# Antibody Fv mutants against FAD assembly factor SdhE

The starting design is an antibody Fv whose CDR loops sit across helices and a connecting loop of SdhE, an FAD assembly factor from Alphaproteobacteria. All structures and outcomes described here are computed predictions, with no binding measurements behind them.

Target sequence: MPESRDQRIRRLIYRSAYTGTRETDKLLGAFAREFLPVMDDAELTAYEDMLDYGDPDIWGWTSGQVELPDDINNSALDRLIAWVRSNPAL

Starting design: VH: QVQLQESGPGLVAPSQSLSITCTVSGFSLSSYIVNWVRQPPGKGLEWLGMILARGRAEYNSALKSRLSISKDNSKSQVFLKMNSLHTDDTARYYCARDDEFVFDYWGQGTTLTVSS VL: DIVLTQSPASLSASVGETVTITCRASGNISWFFAWYQQKQGKSPQLLVYYASDLADGVPSRFSGSGSGTQYSLKINSLQPEDFGSYYCQHTYDLPVTFGGGTKLEIK

HC and LC mark the antibody's heavy and light chains, each numbered sequentially rather than by an antibody scheme.

HC I33, M50, L52 and F101 gather around target Y18, with HC I33, E100 and F101 against target Y14. Nearby, HC R56 and E58 form salt bridges with target D25 and R22, respectively. LC W31, F32 and Y50 cover the region around target R10 and I13, while LC Y92 meets target R33.

## 1. HC R54N

HC R54, in CDR-H2, rests against target T19 and hydrogen-bonds to its backbone. With asparagine in its place, the design ranks better and becomes the current lead.

HC N54 hydrogen-bonds to the backbone of target G20. HC R56 now does so too and packs on target T21, while LC L94 meets target Y18. A short, neutral amide may let CDR-H2 settle closer to the exposed backbone of this loop.

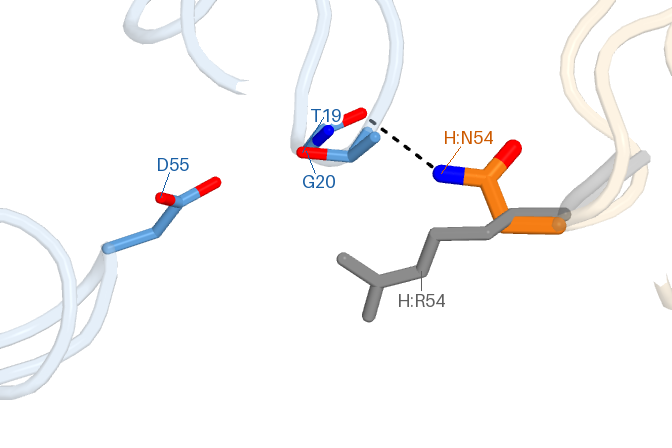
HC R54N near target T19, G20 and D55, with the old side chain in gray, the new one in orange and target residues in blue. These views use one predicted model apiece and draw its polar contacts as dashes; a bond that most other predictions lack is treated as absent in the text.

## 2. LC Y50K

In CDR-L2, LC Y50 lies against target R10. Changing it to lysine is predicted to be harmful, so the tyrosine stays.

LC K50 still touches target R10 and adds a salt bridge to target D6. HC D98 gains hydrogen bonds to target Y14, while LC L94 loses target Y18. The new polar contacts apparently cannot make up for the tyrosine ring, a broad surface well suited to lying along an arginine.

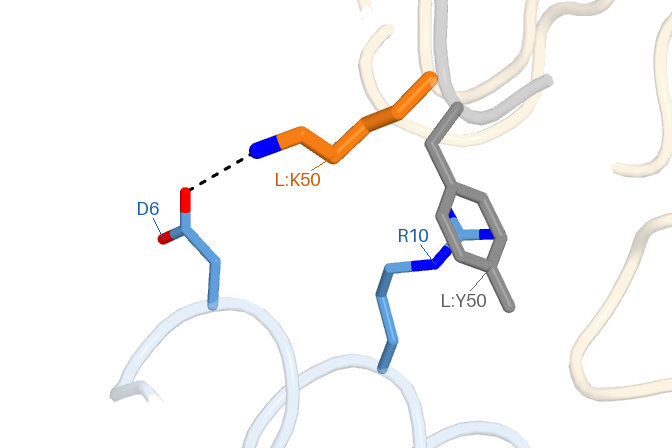
LC Y50K with target D6 and R10.

## 3. LC Y50H

This mutant replaces the same tyrosine, still against target R10, with histidine. The modelled interaction gets weaker, and the current lead is unchanged.

LC H50 both packs on and hydrogen-bonds to target R10, and HC R56 loses its packing on target D25. Together with the lysine result, this suggests that tyrosine's large ring is worth more here than an added polar contact.

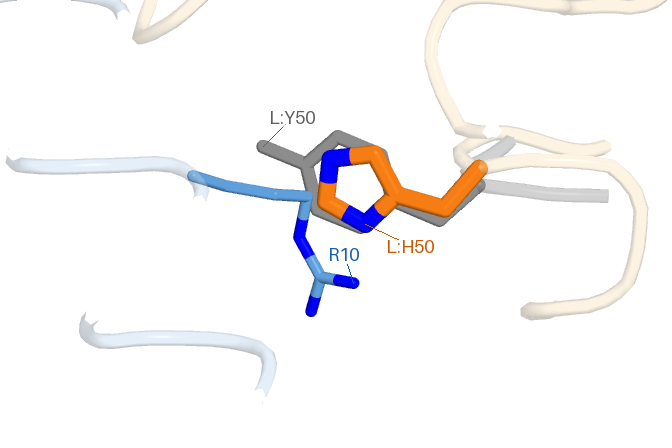
LC Y50H beside target R10.

## 4. HC E100D

HC E100, in CDR-H3, lies along target R11 and Y14. Aspartate keeps the charge on a side chain one carbon shorter. The mutant ranks lower and is dropped.

HC D100 only grazes target Y14 and no longer reaches target R11. The likely problem is lost reach, which charge alone does not offset.

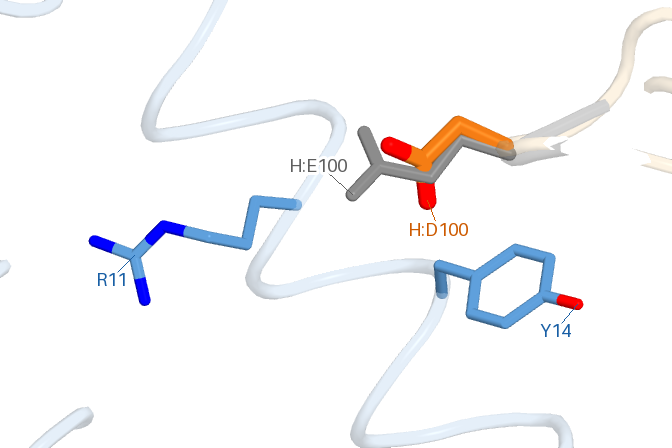
HC E100D with target R11 and Y14.

## 5. HC E100L

Here nonpolar leucine replaces the glutamate that touches target R11 and Y14. The mutation is predicted to be harmless but brings no gain, so the current lead keeps HC E100.

HC L100 packs on target Y14 alone. LC W31 also loses target D6 and I9, and LC L94 loses target Y18. Since leucine is tolerated and aspartate is not, covering target Y14 probably matters more than carrying a negative charge.

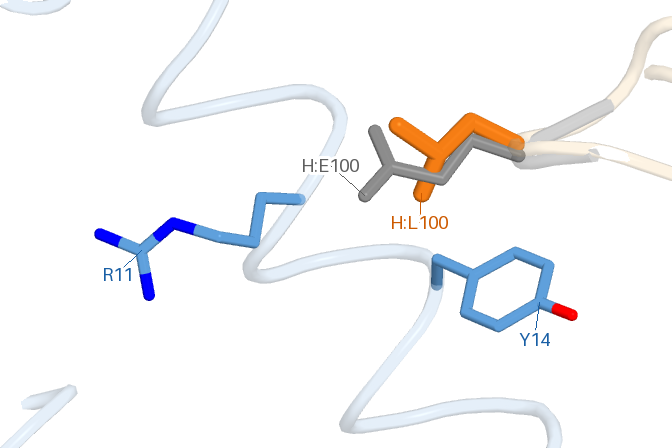
HC E100L with target R11 and Y14.

## 6. HC F101Y

HC F101 of CDR-H3 sits among target I13, Y14 and Y18. When it becomes tyrosine, which adds a hydroxyl, the modelled interface deteriorates. Phenylalanine is retained.

HC Y101 hydrogen-bonds to the backbone of target Y14 and still packs on both target tyrosines, but it loses target I13. HC E100 also slips off target R11. Accommodating the hydroxyl may shift the ring out of a snug, largely nonpolar site.

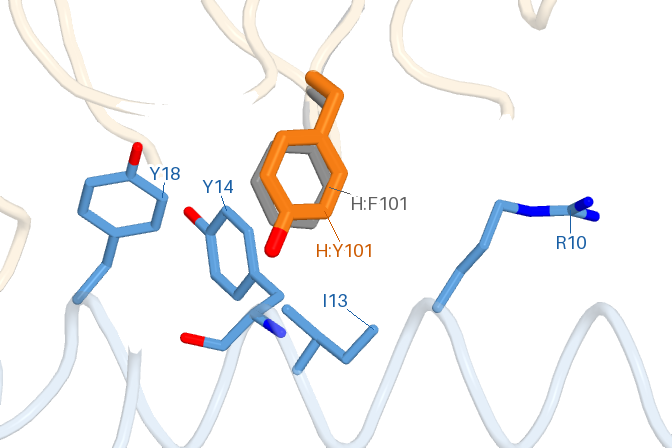
HC F101Y among target R10, I13, Y14 and Y18.

## 7. HC D99E

HC D99, also in CDR-H3, has no consistent contact with the target. Lengthened to glutamate, it gives a mutant that ranks higher and takes over as the current lead, carrying HC R54N with it.

HC E99 itself only brushes target Y14. Its neighbor HC D98, however, now packs on that tyrosine and hydrogen-bonds to it through both backbone and side chain. The benefit may be indirect, through the shape of CDR-H3, although the same contacts did not rescue LC Y50K.

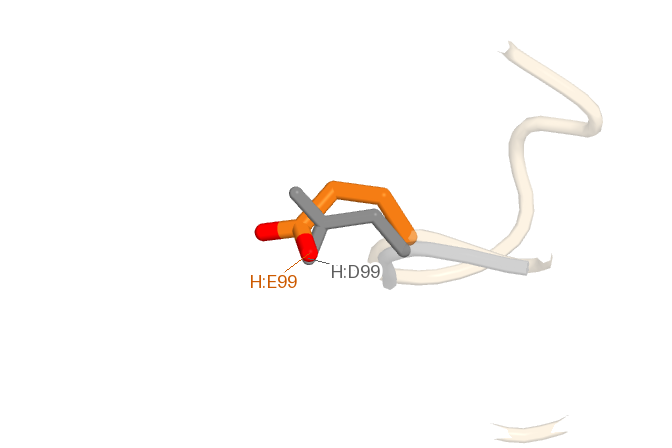
HC D99E, with no target residue near enough to be drawn.

## 8. HC L52E

In CDR-H2, HC L52 leans on the ring of target Y18. Glutamate at this position ranks far worse and is not kept.

The packing on target Y18 disappears, and HC E52 ends up close to the like-charged target D25. Losing a nonpolar contact while adding repulsion plausibly accounts for the large drop.

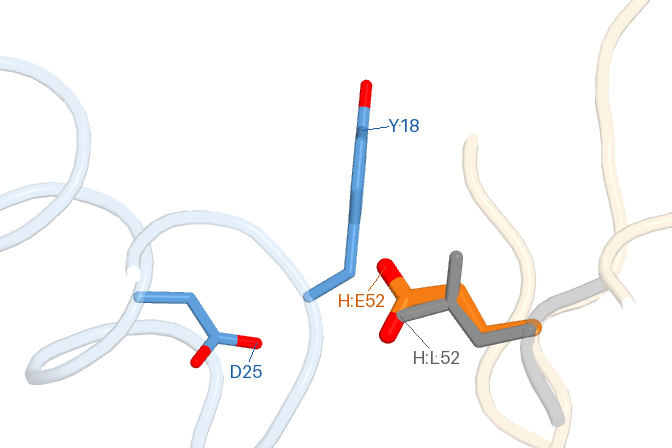
HC L52E with target Y18 and D25.

## 9. LC V96I

LC V96, in CDR-L3, makes no lasting contact with the target, and isoleucine enlarges it by one carbon. The modelled interface improves, so the mutation joins HC R54N and HC D99E in the current lead.

LC I96 has no regular target contact either, and the contacts do not explain the gain. Better packing within the antibody is one possibility.

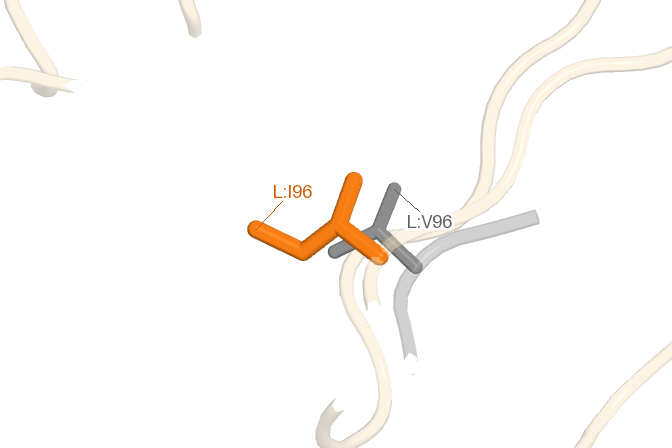
LC V96I, with no target residue within drawing range.

## 10. HC I33P

HC I33 of CDR-H1 touches both target Y14 and Y18. A proline here makes the modelled interaction weaker, and the current lead stands.

HC P33 keeps target Y14 but loses Y18. HC R56 gains packing on target D25, while the backbone hydrogen bond from HC D98 to target Y14 is lost. Proline's compact ring seems unable to span both tyrosines, and it may also constrain the antibody backbone.

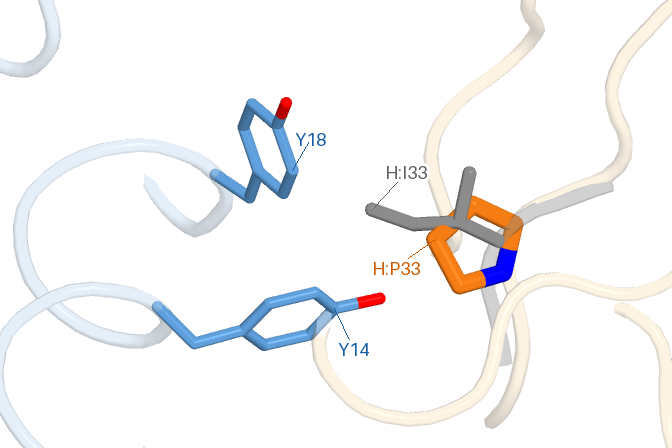
HC I33P with target Y14 and Y18.

## 11. LC L94W

LC L94, in CDR-L3, is only in glancing contact with target Y18. Swapping it for tryptophan is predicted to be harmful, and leucine remains.

LC W94 does pack on target Y18, but HC D98 loses its backbone hydrogen bond to target Y14. The bulky ring may make its contact at the cost of disturbing the fit nearby.

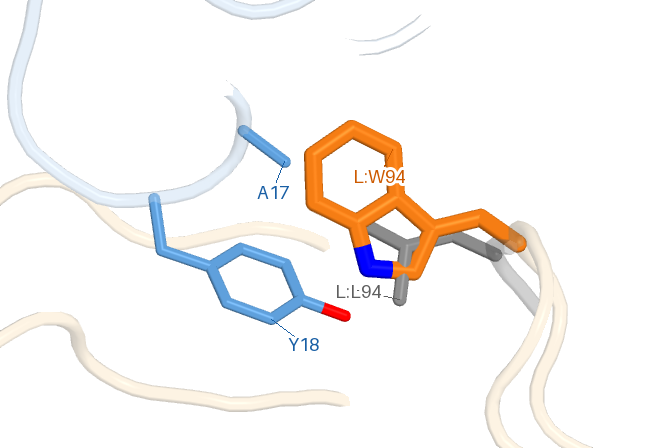
LC L94W near target A17 and Y18.

## 12. HC L52V

This mutation turns the leucine resting on target Y18 into valine, which is also nonpolar but shorter. The design ranks far lower than the current lead and is set aside.

HC V52 still touches target Y18, and HC R56 gains packing on target D25, so the contacts do not explain so large a loss. Since glutamate also fares badly, the position may need leucine's particular length and shape as well as its nonpolar character.

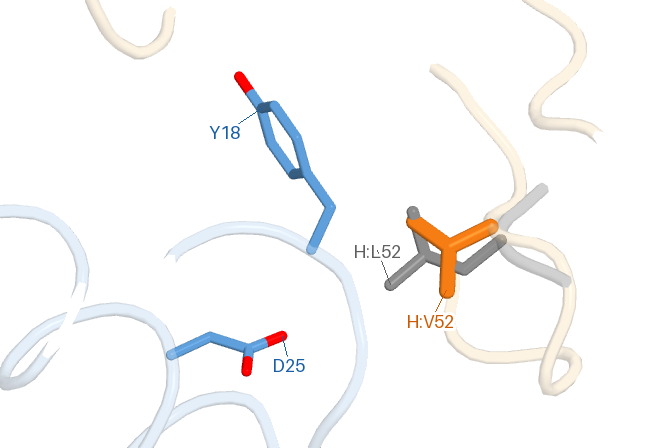
HC L52V with target Y18 and D25.

## 13. HC E99Q

HC E99 just skims target Y14, and glutamine removes its charge while keeping its length. The mutant ranks about the same, leaving glutamate in the current lead.

HC Q99 makes the same light contact. This suggests that the earlier gain over aspartate owes more to the longer side chain than to its charge.

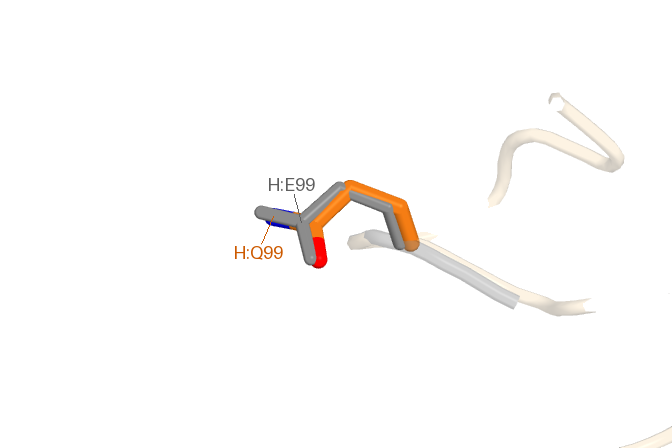
HC E99Q, with no target residue close enough to appear.

## 14. HC I33F

Phenylalanine now replaces the isoleucine that bridges target Y14 and Y18. The modelled interface deteriorates sharply, and isoleucine is kept.

The prediction gives no reliable binding arrangement for this mutant, so its contacts cannot be described. The ring may simply be too large for the space beside the two tyrosines.

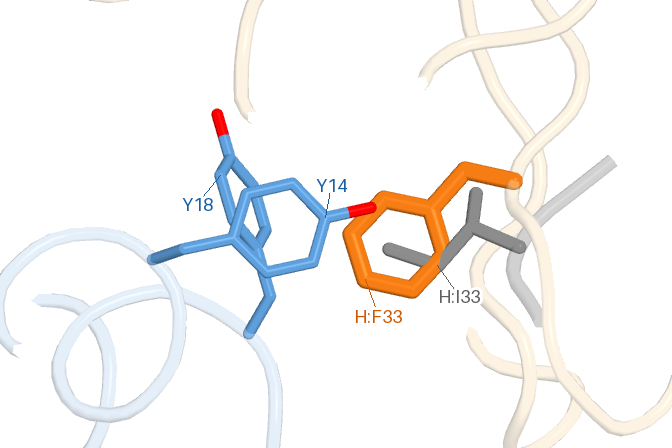
HC I33F with target Y14 and Y18.

## 15. LC D93Y

LC D93, in CDR-L3, makes marginal contact with target R33. With tyrosine substituted, the mutant ranks worse and is not carried forward.

LC Y93 packs on target R33, so the extra contact does not explain the outcome. Aspartate may offer a loose electrostatic attraction to the arginine that a neutral ring cannot replace.

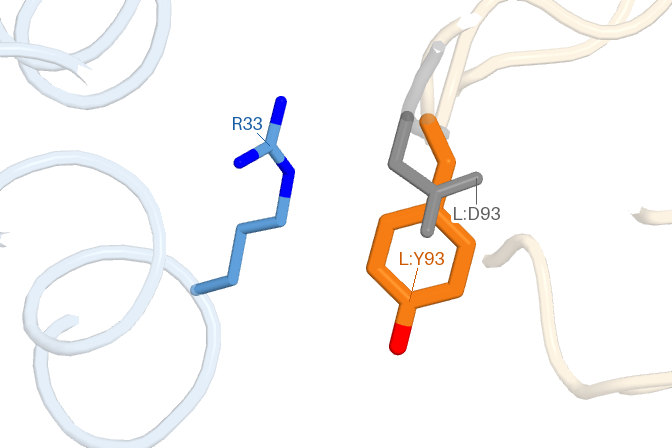
LC D93Y beside target R33.

## 16. HC I33S

In this mutant, small, polar serine takes the place of the isoleucine against target Y14 and Y18. The modelled interaction gets weaker, so the current lead holds.

HC S33 hydrogen-bonds to target Y14 but packs on neither tyrosine, and HC D98 loses its hydrogen bonds to target Y14. Taken with proline and phenylalanine, serine points to a site that prefers a medium-sized aliphatic side chain.

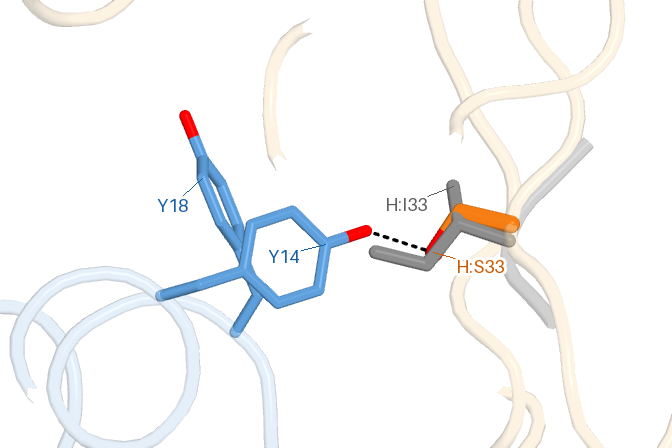
HC I33S with target Y14 and Y18.

## The final design and what SdhE wants from a binder

The best design overall combines HC R54N + HC D99E + LC V96I. It ranks far better than the starting design, and its interface is predicted with confidence.

Final design: VH: QVQLQESGPGLVAPSQSLSITCTVSGFSLSSYIVNWVRQPPGKGLEWLGMILANGRAEYNSALKSRLSISKDNSKSQVFLKMNSLHTDDTARYYCARDEEFVFDYWGQGTTLTVSS VL: DIVLTQSPASLSASVGETVTITCRASGNISWFFAWYQQKQGKSPQLLVYYASDLADGVPSRFSGSGSGTQYSLKINSLQPEDFGSYYCQHTYDLPITFGGGTKLEIK

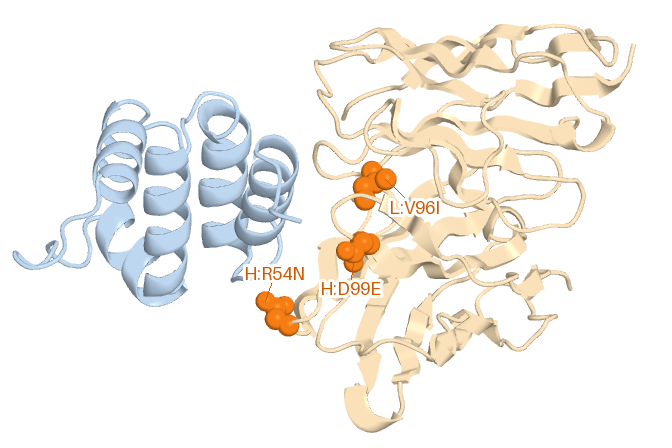
The whole final complex, with the target in pale blue, the binder in pale orange and side chains that differ from the start as orange spheres.

The predictions favor a closely fitted, largely nonpolar surface around target I13, Y14 and Y18. Its core is isoleucine at HC 33, leucine at HC 52 and phenylalanine at HC 101, with HC M50 alongside. HC 100 needs enough reach to cover target Y14, which glutamate and leucine both provide.

Around that core, the models favor asparagine at HC 54, hydrogen-bonding to the backbone of target T19 and G20, and tyrosine at LC 50 against target R10. HC R56 pairs with target D25 and HC D98 hydrogen-bonds to target Y14, though neither was mutated. Positions with little or no contact also count: glutamate or glutamine is preferred at HC 99, and isoleucine at LC 96.

The predictions argue against resizing the core side chains, putting a negative charge at HC 52 near target D25, and adding large aromatic rings at LC 93 or LC 94. Above all, they disfavor giving up well-fitted packing to gain a hydrogen bond or salt bridge.